The target is chorismate mutase from Caldisphaera.

Target sequence, possibly a single domain of the protein: MENSLEEIEKLRENIDEIDFQIIDLLNKRISICKEIGKVKFSKKIKVIDLKREKEVLDKAGNYRKIFENIIELCRKEQTDNMEKV

Starting nanobody binder, numbered sequentially like the target: QVQLVESGGGLVQAGGSLRLSCAASGRTDSIKMMGWFRQAPGKEREFVAAILSRLGGTYYADSVKGRFTISRDNAKNTVYLQMNSLKPEDTAVYYCAAMLKYSYPFYEPGLYDYWGQGTQVTVSS

This is the structural model for those sequences.
Amino acid sequence: MENSLEEIEKLRENIDEIDFQIIDLLNKRISICKEIGKVKFSKKIKVIDLKREKEVLDKAGNYRKIFENIIELCRKEQTDNMEKV
Amino acid sequence: QVQLVESGGGLVQAGGSLRLSCAASGRTDSIKMMGWFRQAPGKEREFVAAILSRLGGTYYADSVKGRFTISRDNAKNTVYLQMNSLKPEDTAVYYCAAMLKYSYPFYEPGLYDYWGQGTQVTVSS
Repeated sequence: MENSLEEIEKLRENIDEIDFQIIDLLNKRISICKEIGKVKFSKKIKVIDLKREKEVLDKAGNYRKIFENIIELCRKEQTDNMEKV
Repeated sequence: QVQLVESGGGLVQAGGSLRLSCAASGRTDSIKMMGWFRQAPGKEREFVAAILSRLGGTYYADSVKGRFTISRDNAKNTVYLQMNSLKPEDTAVYYCAAMLKYSYPFYEPGLYDYWGQGTQVTVSS
């Protein structure tokens, strides 16, 4: 049997691998968010879409606060890219 | 130090299958991700597939998804690429690569620390 500190360390290594996958998915989500922003700019559609945001948050369950931050990041990326283009 | 040796390449007719192996040796406990890349003559090295070392999450390039399967045998420190339904466009030198630090984006060859010498795969029409 491994001692308690070794057991915790191995579980943290598993968490590190899960965190890599989470970060990769966030990067992919932000990339799609930027593509949406390009379409909104070209078609003169406003960045904020409260109906869509509610749909995302309603599905988030216990992770609602995390998804609020993700949505805010998406808004920022869309707004920043429009100003640069 | 990590050393990677590919094997299993060869000549196969279109529609056929090949299985590539990548044996890792040395400080293999430091490897976070193993990947396969390929390079056809006159083209840039491109991502094919990757597998995470601990929990086995997998990634595939869109061009191979559904036809190729990456897997591993941790006891042998070996990663496999099963290539089915091969096409002439799959003809390339296939390279095994190892990433020692989680890096983004994982499909960039410059983020991999160690590389094998490559194995030729030729798919005839």

All complexes described here were modeled, and every binding outcome is a prediction drawn from those models rather than a measurement.

## Mutant 1

Y59F + Y102F removed the hydroxyl groups from two binder tyrosines. Tyr59, in the CDR2 loop, had rested on target Phe20, while Tyr102, in CDR3, had lain against target Asp16, Glu17 and Phe20.

The mutant was a better predicted binder than the start and became the best design so far. Phe102 kept the same neighbors, Phe59 also reached target Gln21 and Asp24, and binder Tyr104 gained a hydrogen bond to Asp24. These gains apparently outweighed some lost CDR2 contacts with target Glu17 and Phe20.

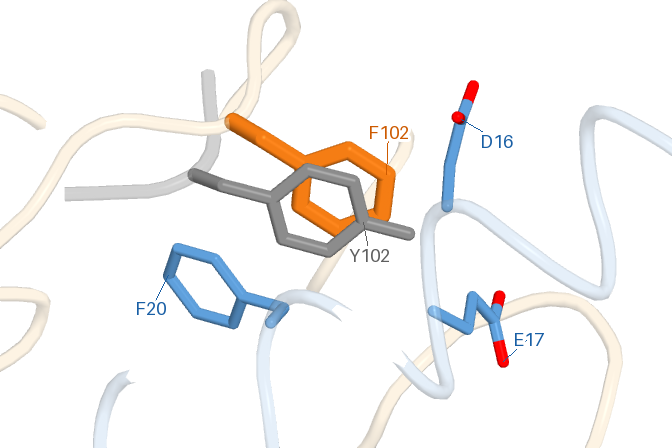
Y102F beside target Asp16, Glu17 and Phe20, with the old side chain gray, the new one orange and target residues blue. Throughout, dashed lines are the polar contacts of just the one model drawn; the text counts only contacts that most of the models share.

## Mutant 2

Y104N + F106I replaced two CDR3 rings. Tyr104 had covered target Phe20, Ile23, Asp24 and Asn27 and hydrogen-bonded to Asp24; Phe106 had touched Phe20 and Asp24.

Predicted affinity was lower than for the best design so far. Both new residues touched only Phe20, probably because they were too short to span this stretch of helix.

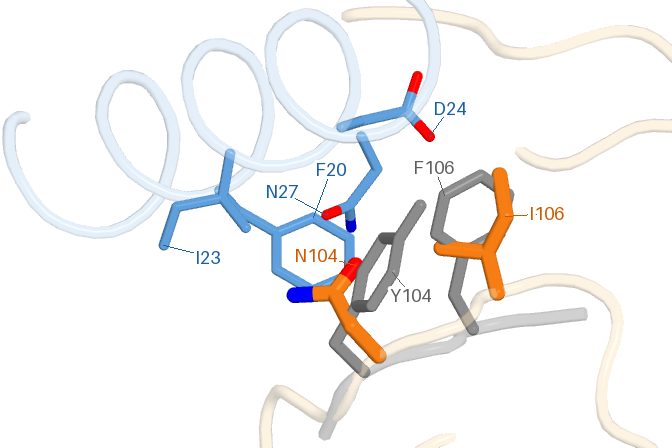
Y104N + F106I with target Phe20, Ile23, Asp24 and Asn27.

## Mutant 3

L52F + F102S enlarged a CDR2 residue lying against target Glu17 and Gln21, and shrank the CDR3 residue covering target Asp16, Glu17 and Phe20.

The calculation strongly disfavored the pair and gave no reliable binding pose. Crowding at 52 or lost nonpolar surface at 102 could have been responsible.

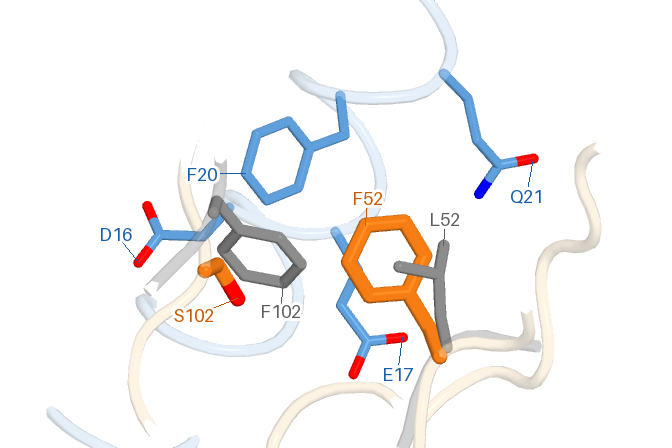
L52F + F102S with target Asp16, Glu17, Phe20 and Gln21.

## Mutant 4

F102Y + Y104W restored the hydroxyl at 102, beside target Asp16, Glu17 and Phe20, and enlarged the ring that hydrogen-bonded to target Asp24.

This was predicted to weaken binding. Tyr102 had the same neighbors as Phe102. Trp104 still covered target Phe20, Ile23 and Asp24, but lost the hydrogen bond and the contact with Asn27, suggesting that ring size could not replace a well-placed hydroxyl.

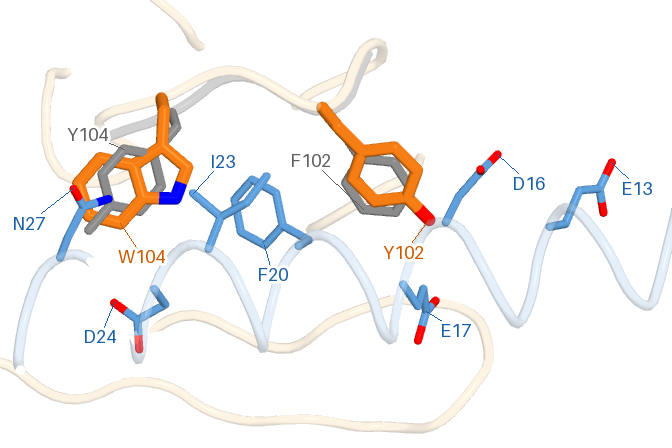
F102Y + Y104W with target residues including Glu17, Phe20, Asp24 and Asn27.

## Mutant 5

L52R + S53G altered adjacent CDR2 residues. Leu52 had packed against target Glu17 and Gln21, and the backbone of Ser53 had hydrogen-bonded to Glu17.

The result was a much poorer predicted binder, with no dependable placement on the target. Arginine might have been too long for the space, or glycine might have loosened the loop around Glu17.

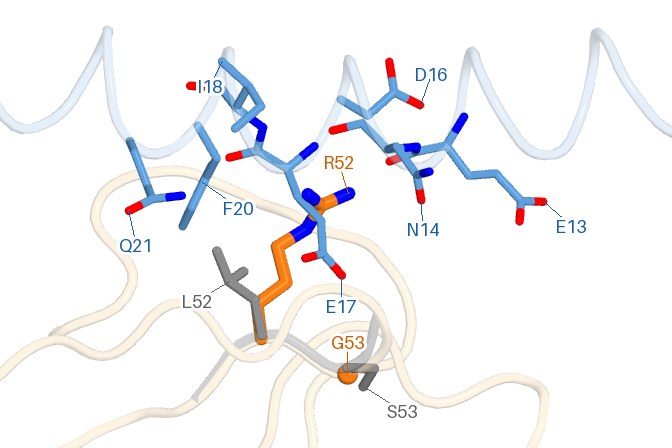
L52R + S53G laid onto the earlier design's pose, with target residues including Glu17, Phe20 and Gln21.

## Mutant 6

L55F + G57P also changed CDR2. Leu55 had contacted target Asn14 and Ile18, with its backbone bonded to Glu17, whereas Gly57 had only grazed target Gln21.

The pair was predicted to be highly damaging, and the pose became uncertain. Proline restricts the backbone far more than glycine and may have distorted the loop, although the added ring could also have contributed.

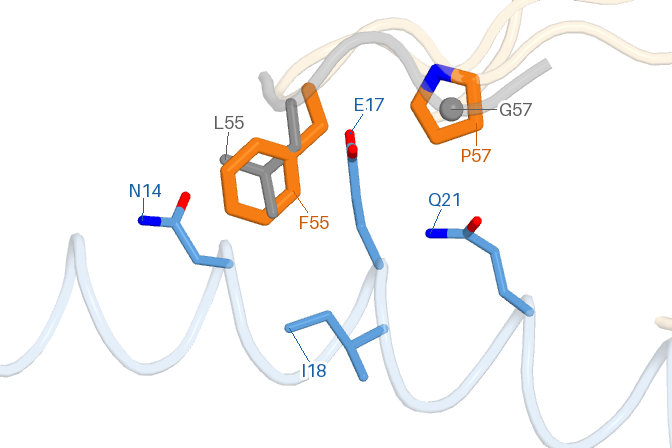
L55F + G57P with target Asn14, Glu17, Ile18 and Gln21.

## Mutant 7

M33L + L111G replaced a CDR1 methionine that rested on target Phe20 and a CDR3 leucine with no persistent target contact.

The calculation favored this mutant, and both substitutions joined the best design so far. Leu33 only brushed Phe20, and Gly111 made no lasting contact either, so the contacts did not explain the gain.

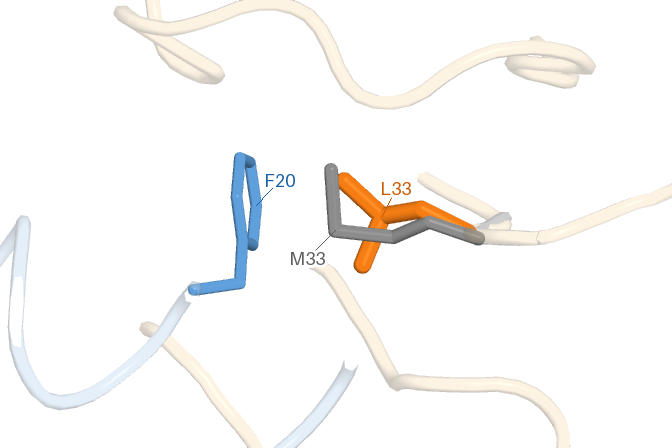
M33L beside target Phe20.

## Mutant 8

F59D + F106R put charges in place of two binder rings. Both had touched target Phe20 and Asp24, and Phe59 had also met Gln21.

Predicted affinity fell sharply. Asp59 formed a salt bridge with target Lys28 but sat near the like-charged Asp24. Arg106 paired with Asp24, while binder Tyr104 lost its contacts with Asp24 and Asn27. Exposed salt bridges compete with water, and these probably could not repay the lost packing and hydrogen bond.

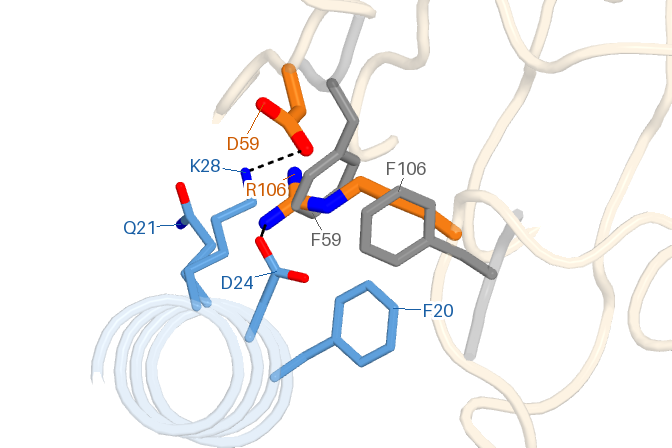
F59D + F106R with target Phe20, Gln21, Asp24 and Lys28.

## Mutant 9

L55F + F59R enlarged the CDR2 leucine beside target Asn14 and Ile18, and put a positive charge where a ring had covered target Phe20, Gln21 and Asp24.

These substitutions were predicted to weaken binding greatly. Phe55 kept the leucine's contacts, but Arg59, while pairing with Asp24, approached target Lys28. Binder Tyr104 lost its Asp24 hydrogen bond and its packing on Phe20 and Ile23. With an acid and a base both nearby, position 59 seemed ill suited to either charge.

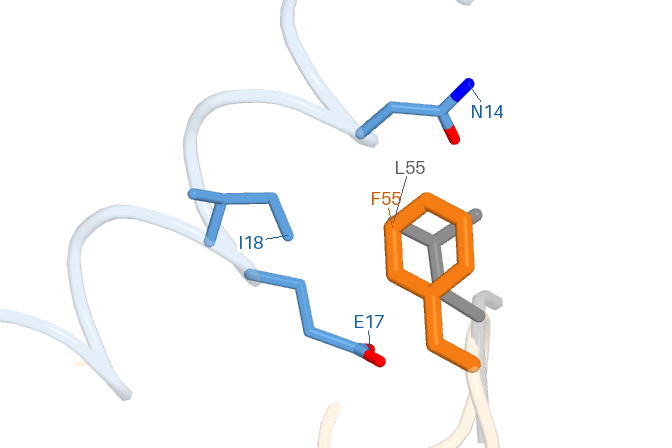
L55F with target Asn14, Glu17 and Ile18.

## Mutant 10

S53Y + R54E changed two CDR2 residues whose backbones bonded to target Glu17. Arg54 had also formed a salt bridge with target Glu13 and hydrogen bonds to Asn14 and the Lys10 backbone.

This mutant was a far poorer predicted binder. The backbone bonds to Glu17 survived, but Glu54 lost the arginine's other polar contacts. It paired with Lys10 while lying close to Glu13, so charge reversal beside an acidic patch was the likely cost.

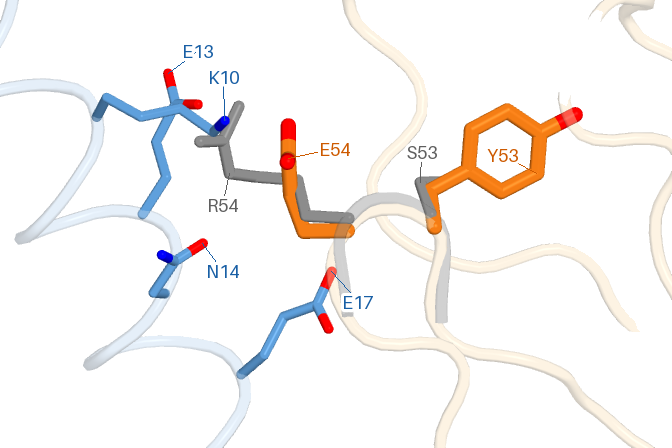
S53Y + R54E with target Lys10, Glu13, Asn14 and Glu17.

## Mutant 11

L52W + F102N placed a bulky ring at the CDR2 position facing target Glu17 and Gln21, and a small amide at the CDR3 position over target Asp16, Glu17 and Phe20.

The pair was strongly disfavored by the calculation, which found no trustworthy pose. As in mutant 3, excess bulk at 52 could not be separated from lost nonpolar contact at 102.

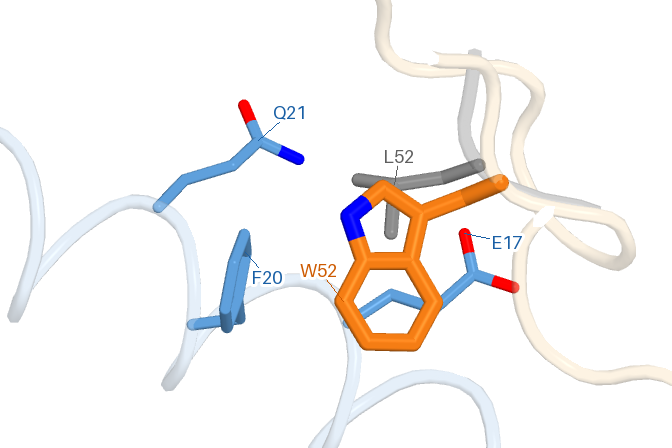
L52W with target Glu17, Phe20 and Gln21.

## Mutant 12

L55Y + Y104H altered both ends of the interface. Binder Leu55 had lain against target Asn14 and Ile18, and binder Tyr104 had stretched from target Phe20 to Asn27.

Predicted affinity was much lower, and the model could not place the binder with confidence. Histidine may have lacked the reach to bond with target Asp24, or tyrosine may have fitted poorly beside Ile18.

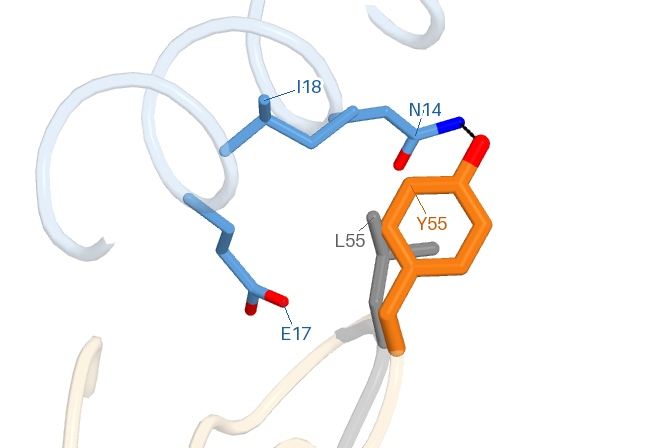
L55Y with target Asn14, Glu17 and Ile18.

## Mutant 13

L52H + Y104N introduced polar side chains at the CDR2 contact with target Glu17 and Gln21 and the CDR3 contact with target Phe20, Ile23, Asp24 and Asn27.

The combination was predicted to be severely damaging, and no convincing pose emerged. Asn104 had allowed a pose in mutant 2, which cast suspicion on His52, although the backgrounds differed.

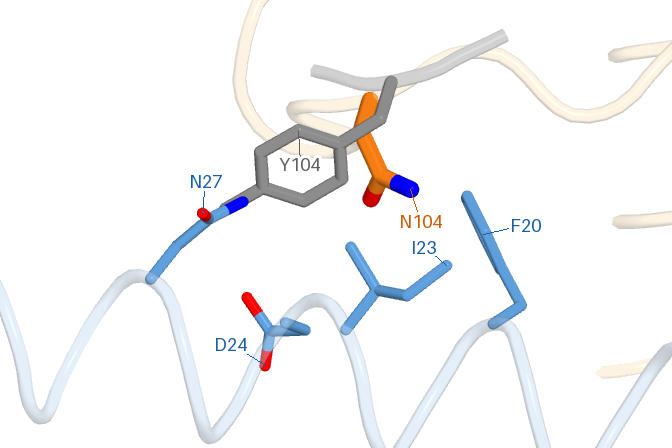
Y104N with target Phe20, Ile23, Asp24 and Asn27.

## Mutant 14

G57K + F106V added a long side chain where CDR2 skimmed target Gln21, and removed the CDR3 ring lying on target Phe20 and Asp24.

The calculation disfavored this mutant. Lys57 packed against Gln21, but binder Phe59 lost that contact. Val106 touched only Phe20, and binder Tyr104 slipped off Phe20 and Ile23. A ring at 106 may have helped hold its neighbor in place.

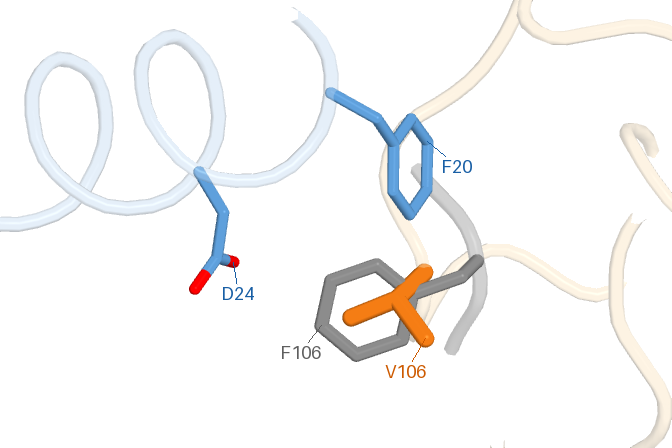
F106V with target Phe20 and Asp24.

## Mutant 15

F102L + F106Y changed two CDR3 phenylalanines. The first had covered target Asp16, Glu17 and Phe20, and the second had touched target Phe20 and Asp24.

The pair was predicted to strengthen binding and was carried forward in the best design so far. Leu102 kept the same neighbors, so an aromatic ring appeared unnecessary there. Tyr106 preserved its packing and added a hydrogen bond to Asp24, a plausible source of the gain, though neither substitution was tested alone.

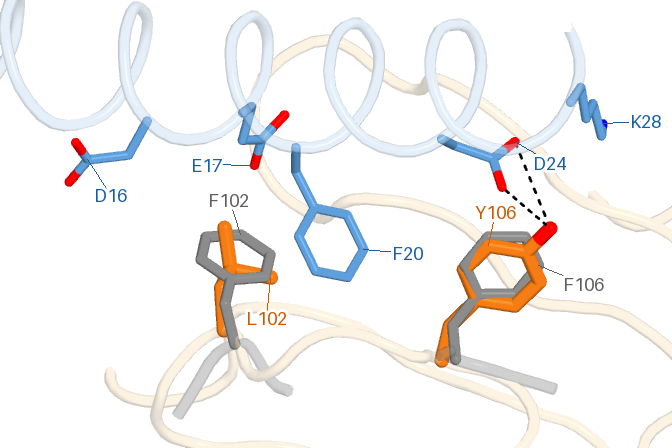
F102L + F106Y with target Asp16, Glu17, Phe20, Asp24 and Lys28.

## Mutant 16

G56Y + F59I changed a CDR2 glycine in marginal contact with target Glu17, along with the ring spanning target Phe20, Gln21 and Asp24.

Predicted affinity dropped steeply. Tyr56 added no substantial contact, and Ile59 retained only Phe20. A branched side chain seemed to cover this surface less well than a flat ring, and replacing glycine may also have strained the loop.

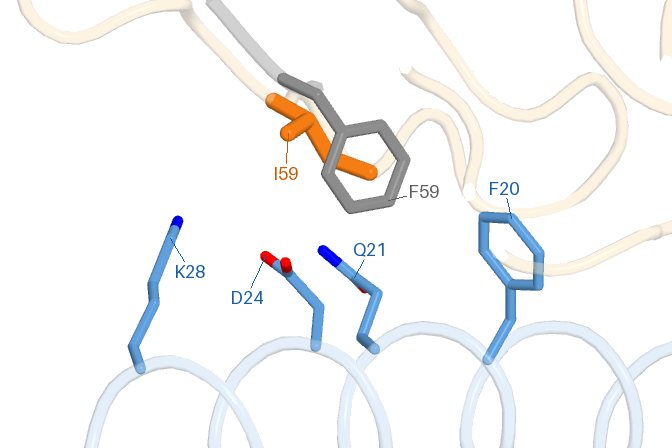
F59I with target Phe20, Gln21, Asp24 and Lys28.

## Mutant 17

F59H + Y104M replaced two binder rings that both touched target Phe20 and Asp24. Phe59 had also reached Gln21, and Tyr104 had reached Ile23 and Asn27.

This was a poorer predicted binder. His59 hydrogen-bonded to Asp24 but left Phe20 and Gln21. Met104 kept much of the tyrosine's packing, without the Asp24 hydrogen bond or the Asn27 contact. The new bond apparently did not offset these losses.

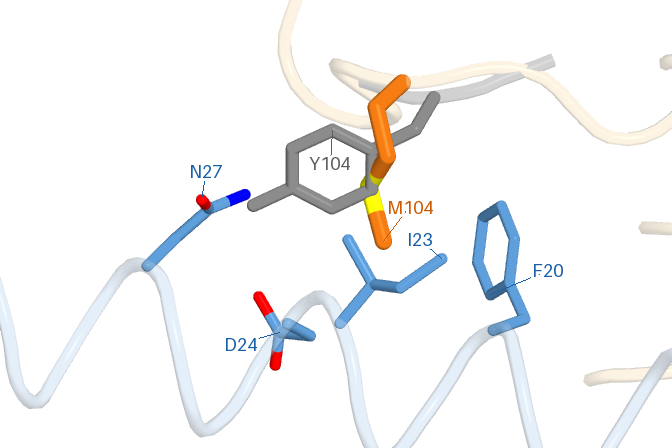
Y104M with target Phe20, Ile23, Asp24 and Asn27.

## Mutant 18

K32I + Y106H replaced a CDR1 lysine loosely touching target Glu13 and Glu17, and the CDR3 tyrosine that packed on target Phe20 and bonded to Asp24.

The substitutions were predicted to weaken binding substantially. Ile32 packed against Glu17, but His106 made no hydrogen bond to Asp24. Binder Tyr104 lost its own bond, as well as its packing on Phe20 and Ile23. Removing a positive charge near the glutamates may have added to the cost.

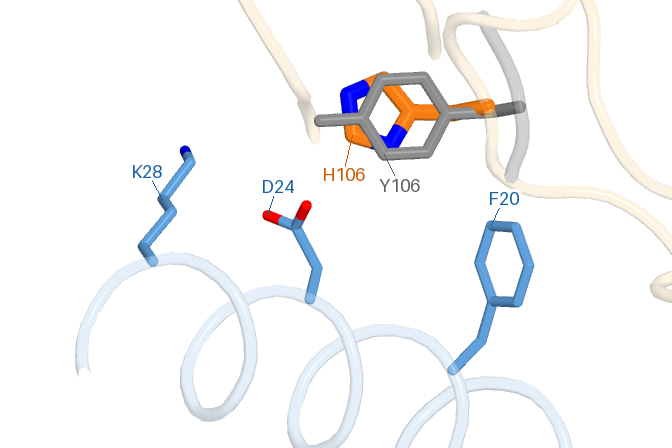
Y106H with target Phe20, Asp24 and Lys28.

## Mutant 19

L52G + G57R removed the CDR2 side chain lying against target Glu17 and Gln21, and added a large one where glycine had grazed Gln21.

The calculation heavily disfavored the mutant, leaving its pose unresolved. Lysine at 57 had permitted a pose, so the missing leucine was the likelier cause.

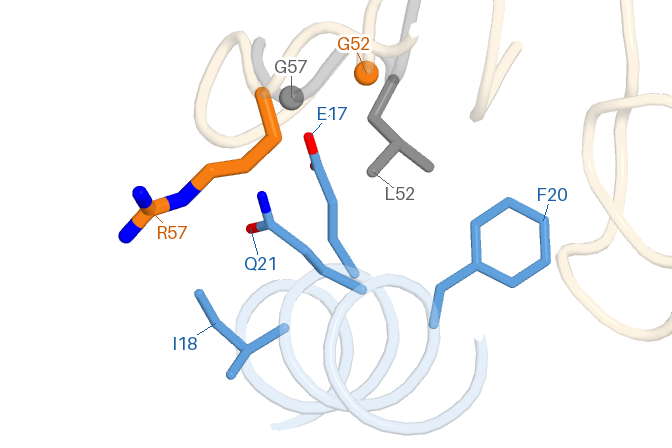
L52G + G57R with target Glu17, Ile18, Phe20 and Gln21.

## What the target wants

The overall best design was mutant 15, which differed from the start by M33L + Y59F + Y102L + F106Y + L111G. It was a far better predicted binder than the start, with a moderately confident modeled interface.

Final sequence: QVQLVESGGGLVQAGGSLRLSCAASGRTDSIKLMGWFRQAPGKEREFVAAILSRLGGTFYADSVKGRFTISRDNAKNTVYLQMNSLKPEDTAVYYCAAMLKLSYPYYEPGGYDYWGQGTQVTVSS

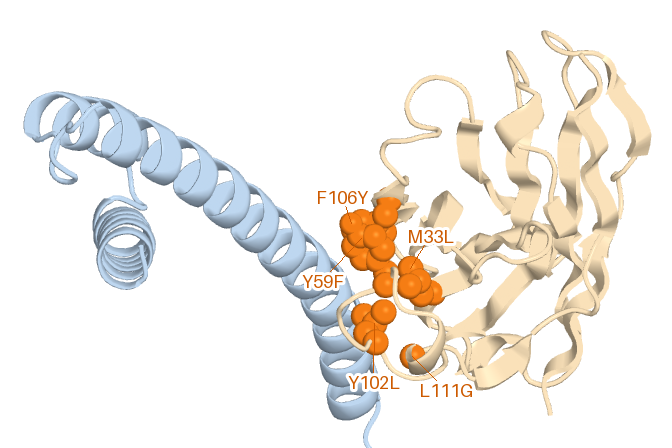
The final complex, with the target pale blue, the binder pale orange and side chains that differ from the start shown as orange spheres.

The predictions favored surrounding target Phe20 with nonpolar surface from binder positions 33, 59, 102, 104 and 106. Leucine served at 33 and 102, and phenylalanine at 59. Tyrosine was preferred at 104 and 106, probably because it could both pack on Phe20 and hydrogen-bond to target Asp24.

Along the same helix, the favored designs kept the backbone of binder residues 53 to 55 bonded to target Glu17, with Arg54 facing target Glu13 and Leu55 against Ile18. Binder Leu52 appeared especially sensitive, since every mutant that replaced it lost a reliable pose.

The calculations argued against either charge at binder position 59, an acid at 54, rings at 55, short side chains at 104 or 106, and replacing Gly56 or Gly57. Because all substitutions came in pairs, these preferences remain inferences. Overall, the predictions favored hydrogen bonds that preserved packing over polar contacts gained at its expense.